Student: The target is a flavodoxin domain-containing protein from Eubacteriales.

Target sequence: MKTVIVYASKYGCTEQCVSILEQHLKSDVSVCEASQAGKLDLQSFDCIIAGASVYALKLRKEMQAFCTQNESLLLQKKLGLFICCSTPLKQADYIDHFYAPALLEHAIAKANFGGEIHLEKMRWGDRMVMKLVEKSPDFQYPHILEKEIQQFASVINNP

Starting minibinder: MSRKERRERRYRRRLLRIAREARRRGNSELAIIAYAQYINAVPEGSPEAYEALDEVEDILFGN

Predicted structure:
């Protein structure tokens, strides 16, 4: 089985999640940024895993474009979908808000992989706002959800 | 002033309107996100940036 992970990132957290995911996949895995996916022969893969960070309540535009441009092909392949959501949003602000309904229905695995905040990598305005947010009494730092990644990989590995 | 500069100015004004309207309606999450985008679009350390940060602080901590 040949698998490709197509991803889009803001601030590097998605790359960490993809690295962990790749460690748990049993198939032959290729990794590609969504902005570069036009160079791939997507038809040659049996399984496509697509995912991106969420920024400002939106999936990265590169992933939105990839999914829109390739929807018919994605619906013909074994499909996994993920998000990396670093903001302290409730679990109910799910992956279902970020992908087309047809892709969500077709996907065999869907997950939020969580994320980490790296203040030194943020744009100045994001960093200054985050410094205020982290003083809020209800604030909790997000983290990478390794169990979610492992469970997602288990579904992909067990066709 | 260039066409690019006029577009950037309109973009910044729109972000600030979105932020203040969201705040007025009690949608704190949207307000803070829009304020962050506004602050990213103005010069680092500018009076406009610090005014917006004060407004974020008011949302988070009241008054």
């Amino acid at each position: 089985m040949k698998t490709v992970i197509v991803y889009a990132s803001k601030y590097g957290c998605t790359e960490q999640c993809v690295s962990i995911l790749e460690q748990h996949l049993k198939s032959d895995v290729s990794v590609c940024e969504a902005s570069q996916a036009g160079k791939l022969d997507l038809q040659s893969f049996d399984c496509i895993i697509a995912g991106a960070s969420v920024y400002a309540l939106k999936l990265r535009k590169e992933m939105q474009a990839f999914c829109t441009q390739n929807e018919s092909l994605l619906l013909q392949k074994k499909l996994g979908l993920f998000i990396c959501c670093s903001t302290p949003l409730k679990q109910a602000d799910y992956i279902d808000h970020f992908y087309a309904p047809a892709l969500l229905e077709h996907a065999i695995a869907k997950a939020n992989f969580g994320g980490e905040i790296h203040l030194e990598k943020m744009r100045w305005g994001d960093r200054m706002v985050m410094k205020l947010v982290e003083k809020s009494p209800d604030f909790q730092y997000p983290h990478i959800l390794e169990k979610e990644i492992q469970q997602f990989a288990s579904v992909i590995n067990n066709p | 002033m260039s066409r690019k500069e006029r577009r950037e100015r309109r973009y910044r004004r729109r972000l600030l309107r979105i932020a203040r309207e969201a705040r007025r309606r009690g949608n704190s999450e949207l307000a803070i996100i829009a304020y962050a985008q506004y602050i990213n679009a103005v010069p680092e350390g500018s009076p406009e940036a610090y005014e917006a940060l004060d407004e974020v602080e008011d949302i988070l901590f009241g008054n």

Tutor: All the structures and binding effects we discuss are computed, not measured.

Student: What does Ile32Leu do in the binder's second helix?

Tutor: Predicted affinity holds level, so the starting design remains our baseline. Both side chains only graze the target's Val129 and Val133, and exchanging similar hydrophobic residues there seems to matter little.

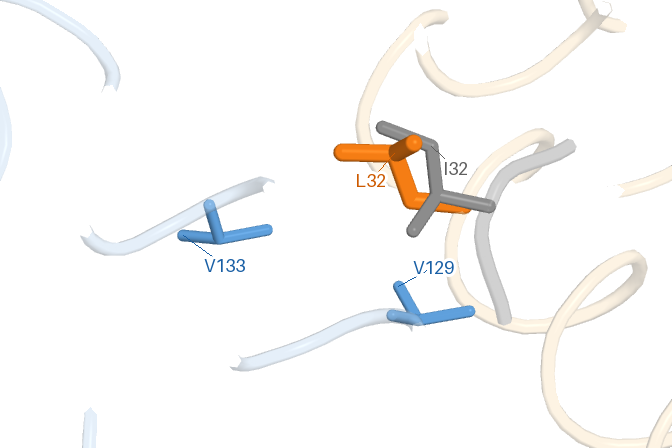
Ile32Leu near the target's Val129 and Val133, with the old side chain gray, the new one orange and target residues blue. Only one of the repeated predictions is pictured each time, with dashes for its possible hydrogen bonds; the text goes by what most predictions agree on, which may be fewer bonds.

Student: What about Gln37Trp and Asn40Trp in that helix, with Leu53Met in the third?

Tutor: That mutant ranks far worse, with no reliable docked structure. In the baseline, Gln37 hydrogen-bonds to the target's Tyr55, Asn40 to its Asp126 side chain and the backbone of Gly125 and Asp126, and Leu53 rests against its Met128 and Val129. Bulky tryptophans may disrupt those polar contacts, but no single mutation can be blamed.

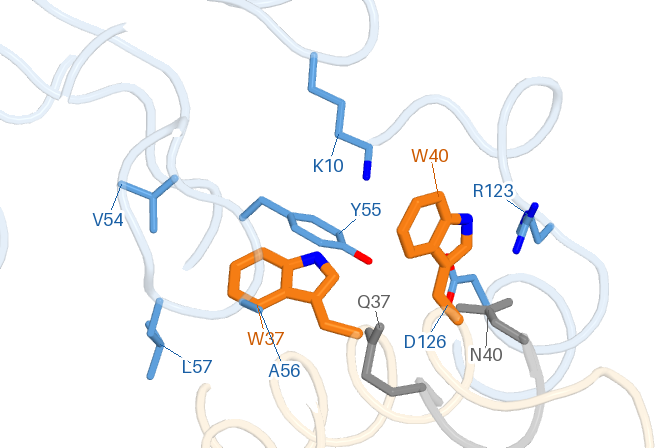
Asn40Trp and Gln37Trp, with target residues including Tyr55, Arg123 and Asp126.

Student: And Glu57Ser, in the third helix?

Tutor: It ranks about the same. Glutamate and serine both just brush the target's Leu132, so the charge appears dispensable.

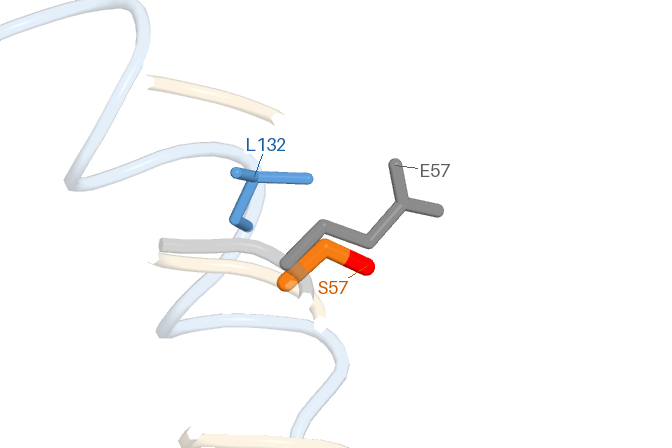
Glu57Ser beside the target's Leu132.

Student: Suppose we combine Glu29Leu, Glu57Leu and Leu60Lys.

Tutor: Predicted affinity falls sharply, and the binder's placement becomes uncertain. Glu29, in helix two, only skims the target's Leu57 and Leu89, and Glu57 is similarly peripheral. Leu60, in helix three, packs against the target's Leu132 and Val133. A charged lysine on that greasy patch is a plausible culprit, though it isn't tested alone.

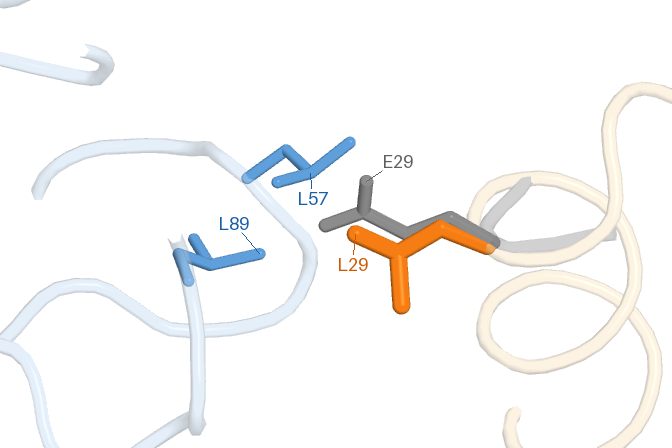
Glu29Leu near the target's Leu57 and Leu89, with the mutant laid onto the earlier design's pose.

Student: How do Ala36Leu, Glu44Ile and Leu60Val fare together?

Tutor: They rank far lower, and no dependable complex emerges. In the baseline, Ala36 in helix two sits against the target's Val129, and Glu44 in the following loop against its Trp124. Leucine might crowd position 36, or valine might fall short of the patch Leu60 covers, but these effects can't be separated.

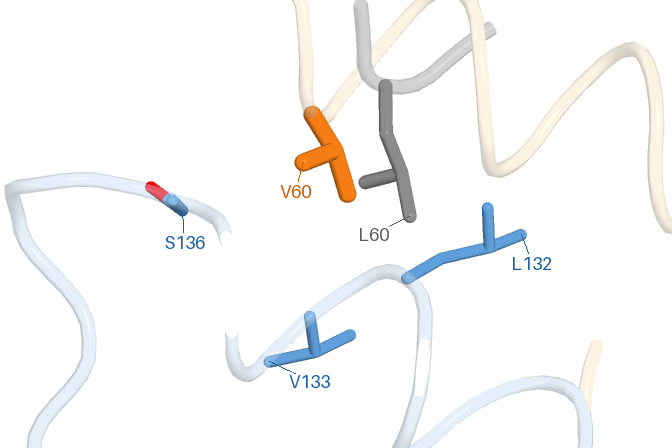
Leu60Val with the target's Leu132, Val133 and Ser136.

Student: What happens with Glu29Gly?

Tutor: Predicted affinity rises, and this becomes the baseline. Glycine makes only glancing contact with the target's Tyr94, but other contacts shift. The binder's Ile18 and Leu30 now pack against the target's His97, and its Asn27 hydrogen-bonds to the backbone of the target's Asp93, while its Ile33 leaves the target's Ala56. Removing the side chain probably lets this end of the binder settle differently.

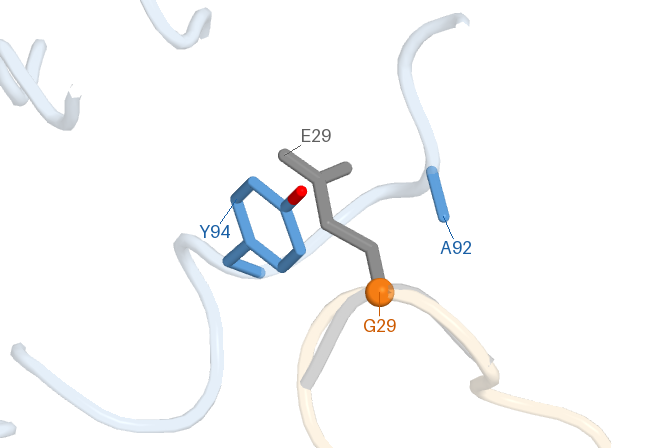
Glu29Gly near the target's Ala92 and Tyr94, with the old binder laid onto the new pose.

Student: What if we add Tyr11Arg, Gln37Glu and Ile39Met?

Tutor: The mutant ranks higher, so all three are carried forward. In helix one, Tyr11 has no stable contact, while arginine lightly touches the target's Ala56. Gln37, which in the Gly29 design hydrogen-bonds to the target's Arg123, becomes a glutamate forming a salt bridge with it, albeit near the target's negative Asp126. Met39 keeps isoleucine's packing on the target's Trp124 and Gly125 and also reaches Met128.

Meanwhile, the binder's Asn40 loses its bond to the backbone of the target's Asp126, and its Leu60 loses contact with the target's Leu89. Charge pairing and longer reach could both help, but the gain belongs to the set.

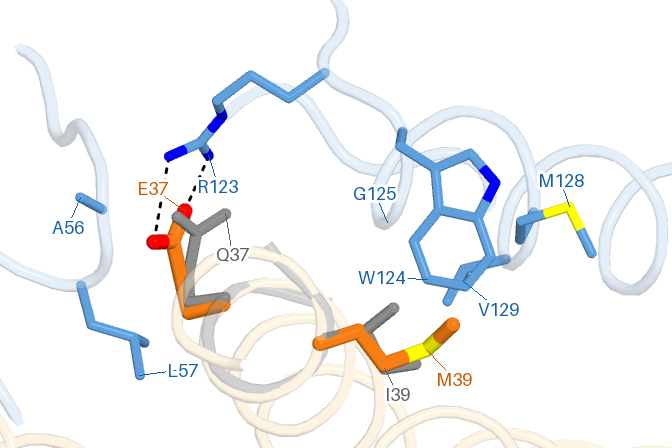
Gln37Glu and Ile39Met, with target residues including Arg123, Trp124, Gly125 and Met128.

Student: Does Glu57Gln change anything?

Tutor: The ranking barely moves, and the baseline stays. Glutamine grazes the target's Leu132 as glutamate does, although the binder's Leu30 slips off the target's Tyr94. As with serine, this position seems not to need its charge.

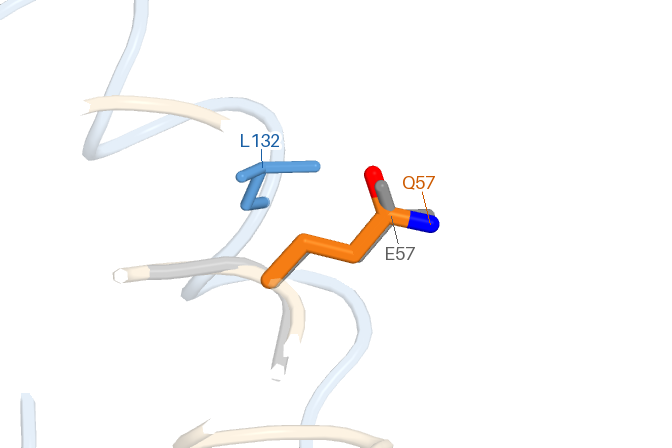
Glu57Gln beside the target's Leu132.

Student: And Ile33His, in helix two?

Tutor: It ranks better and becomes the new baseline. Histidine preserves isoleucine's packing against the target's Leu57 and Tyr94 and adds a hydrogen bond to Tyr94, while the binder's Glu37 loses contact with that leucine. A ring carrying polar nitrogens seems well suited to tyrosine, which offers both an aromatic surface and a hydroxyl.

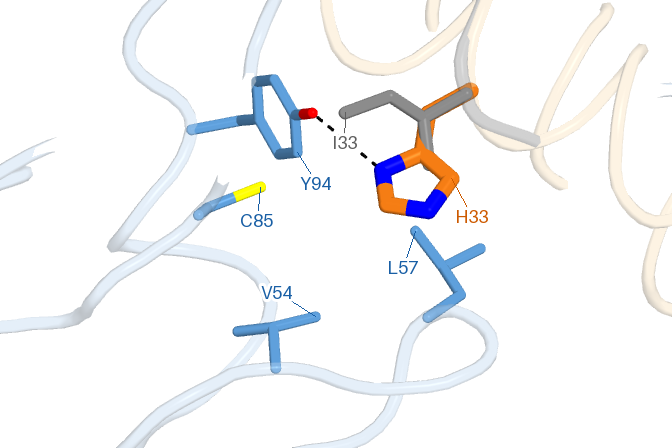
Ile33His among the target's Val54, Leu57, Cys85 and Tyr94.

Student: How does Ala36Gln compare?

Tutor: Predicted affinity is essentially unchanged, so alanine stays. Glutamine retains the contact with the target's Val129 and both packs against and hydrogen-bonds to its Asp126. The binder's Glu57 also settles against the target's Leu132. The cost of ordering and desolvating a long polar side chain may cancel those additions.

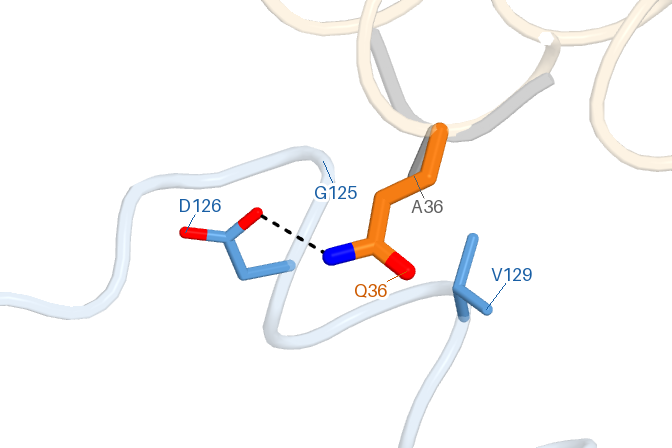
Ala36Gln with the target's Gly125, Asp126 and Val129.

Student: What about His33Leu?

Tutor: This one ranks lower. Leucine still packs on the target's Leu57 and Tyr94 but cannot hydrogen-bond, and a new contact between the binder's Leu60 and the target's Leu89 doesn't compensate. Both isoleucine and leucine trail histidine, which suggests that the bond to Tyr94 matters.

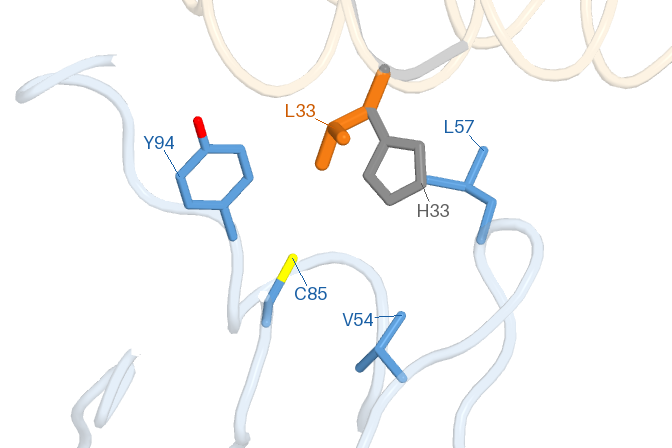
His33Leu among the target's Val54, Leu57, Cys85 and Tyr94.

Student: And Glu44Met, in the loop?

Tutor: There is no real change in rank, so we keep glutamate. Either residue lies against the target's Trp124, perhaps needing only a stretch of aliphatic chain to do so.

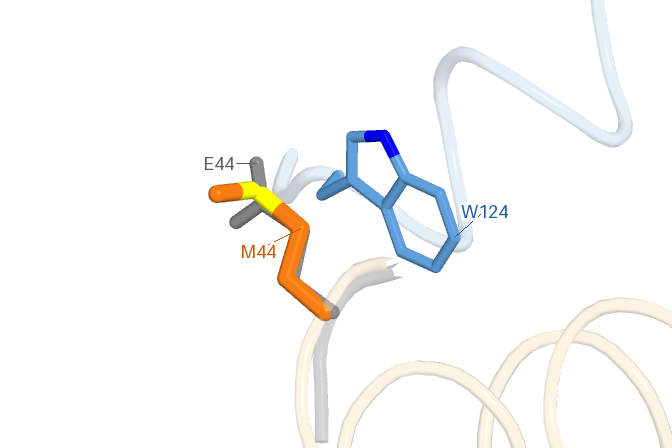
Glu44Met against the target's Trp124.

Student: What does Asn27Gln do, in the loop before helix two?

Tutor: Predicted affinity falls. In the current baseline, Asn27 only brushes the target's Asp93 and Tyr94, and glutamine has no lasting contact. Such light contacts hardly explain the drop, though asparagine may suit the turn better.

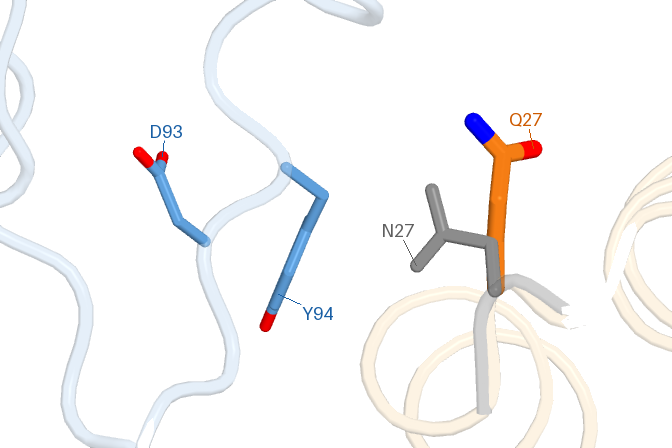
Asn27Gln near the target's Asp93 and Tyr94.

Student: And Leu30Ile, early in helix two?

Tutor: It ranks far worse. Leucine packs on the target's Tyr94 and His97, while isoleucine touches these plus Leu57 and Phe98. The binder's Arg14 also moves away from the target's like-charged Lys58. Those changes look favorable, so they don't account for the result. Possibly leucine's shape fits better than a side chain that branches next to the backbone.

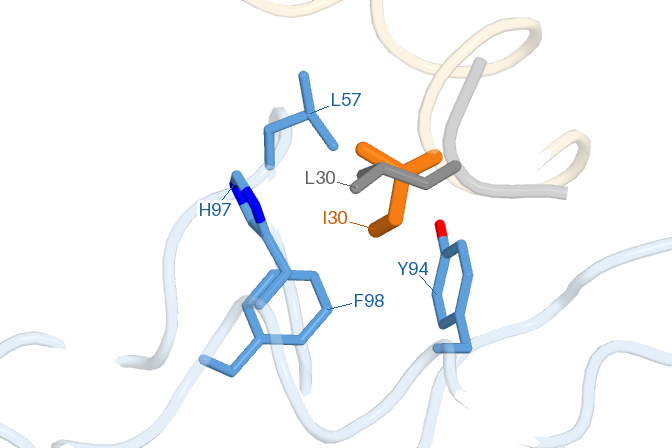
Leu30Ile with the target's Leu57, Tyr94, His97 and Phe98.

Student: How about Ala34Leu, one turn along?

Tutor: Predicted affinity drops steeply. Alanine grazes the target's Leu57, whereas leucine finds no steady partner. The binder's Ile18 comes off the target's His97, and its Leu30 off Tyr94. Its Glu57 and Phe61 gain packing on the target's Leu132, and its Arg14 leaves Lys58, but evidently that isn't enough. The added bulk may shift how the binder sits.

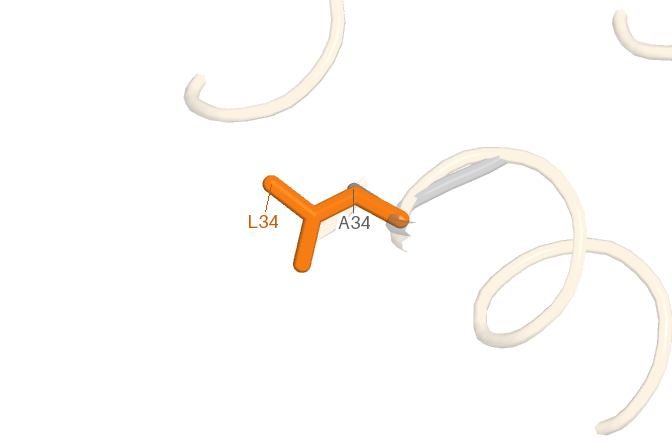
Ala34Leu, with the old binder laid onto the new pose and no target residue close enough to draw.

Student: And Ala34Gly?

Tutor: It ranks level with the baseline, which keeps its alanine. Glycine also just skims the target's Leu57. The binder's Leu15 now packs on that leucine, its Arg14 bonds to the leucine's backbone and rests on the target's Lys58, and its Glu37 moves away from the target's Asp126, all without net benefit. Position 34 appears to need something small.

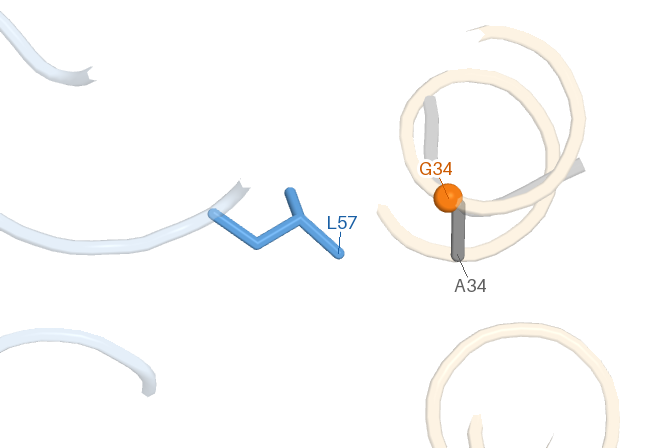
Ala34Gly near the target's Leu57.

Student: What comes of Glu37Asn?

Tutor: The mutant ranks much lower. Asparagine still packs on the target's Ala56 and avoids the like-charge pairing with Asp126, but the salt bridge to Arg123 is gone. Being shorter and neutral, it probably cannot engage that arginine, which supports glutamate's value here.

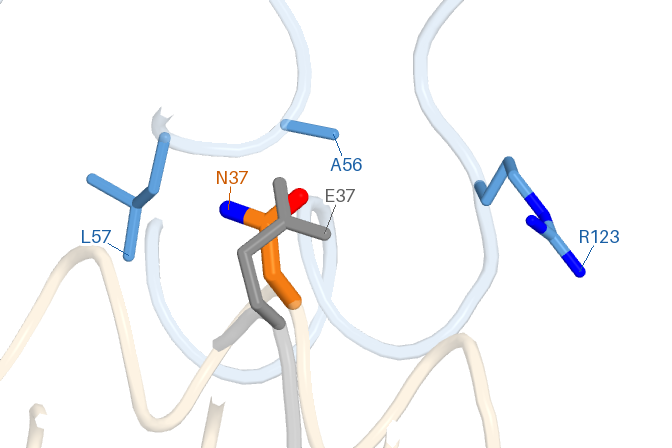
Glu37Asn with the target's Ala56, Leu57 and Arg123.

Student: And Leu30Tyr?

Tutor: Predicted affinity falls a long way. Tyrosine keeps the contacts with the target's Tyr94 and His97, adds Leu57 and Phe98, and makes a hydrogen bond involving backbone with the target's Gln91. The binder's Arg14 again leaves the target's Lys58, and its Ile18 loses His97. As with isoleucine, broader contact accompanies a worse rank, so a specific fit for leucine is the likelier explanation.

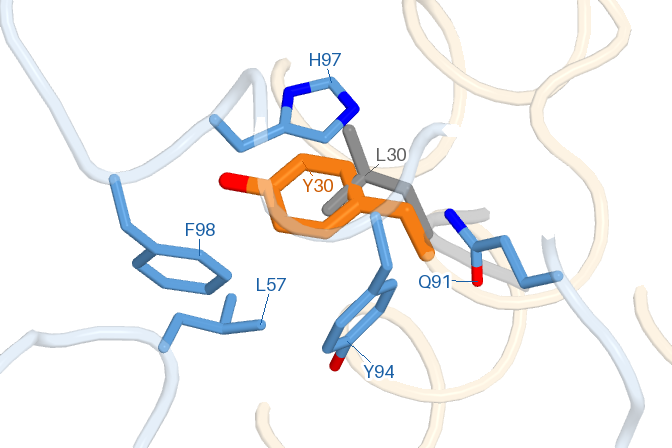
Leu30Tyr with the target's Leu57, Gln91, Tyr94, His97 and Phe98.

Student: Which design comes out best overall?

Tutor: The one carrying Tyr11Arg, Glu29Gly, Ile33His, Gln37Glu and Ile39Met. It ranks far better than the start, and its interface is confidently predicted.

Final sequence: MSRKERRERRRRRRLLRIAREARRRGNSGLAIHAYAEYMNAVPEGSPEAYEALDEVEDILFGN

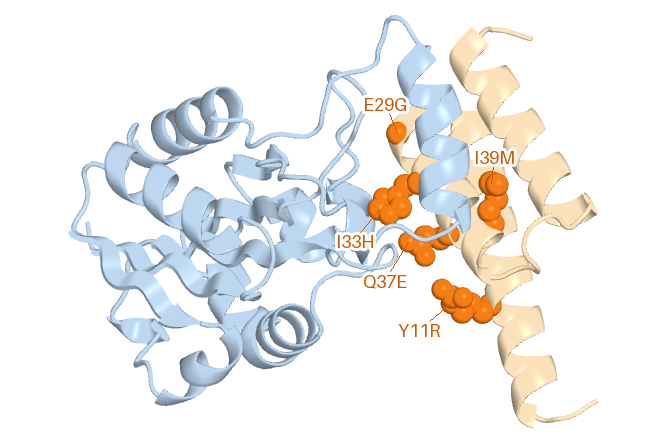
The whole final complex, with the target pale blue, the binder pale orange and the side chains that differ from the start as orange spheres.

Student: So what does this target want from a binder?

Tutor: Around the target's Leu57, Tyr94 and His97, the predictions favor leucine at binder position 30 and a histidine that both packs and hydrogen-bonds at 33, with Ile18 alongside. Nearby they favor glycine at 29, asparagine at 27 and a small residue at 34. The target's Arg123 is best met by glutamate at 37, while the binder's Asn40 bonds to the target's Gly125 and Asp126.

The rest is largely nonpolar packing. The binder's Met39, Glu44, Ala49 and Tyr50 surround the target's Trp124. Its Ala36, Leu53, Val56 and Leu60 cover the patch formed by the target's Met128, Val129, Leu132 and Val133, and its Phe61 rests on the target's Lys135 and Ser136. Binder positions 32, 36, 44 and 57 tolerate the single substitutions tried.

The predictions argue against bulk at 34, isoleucine or tyrosine at 30, a purely hydrophobic residue at 33 and a short neutral one at 37. Replacing Asn40 or Leu60 looks risky too, though that evidence comes only from combined mutations. Extra contacts alone are no guarantee of higher predicted affinity.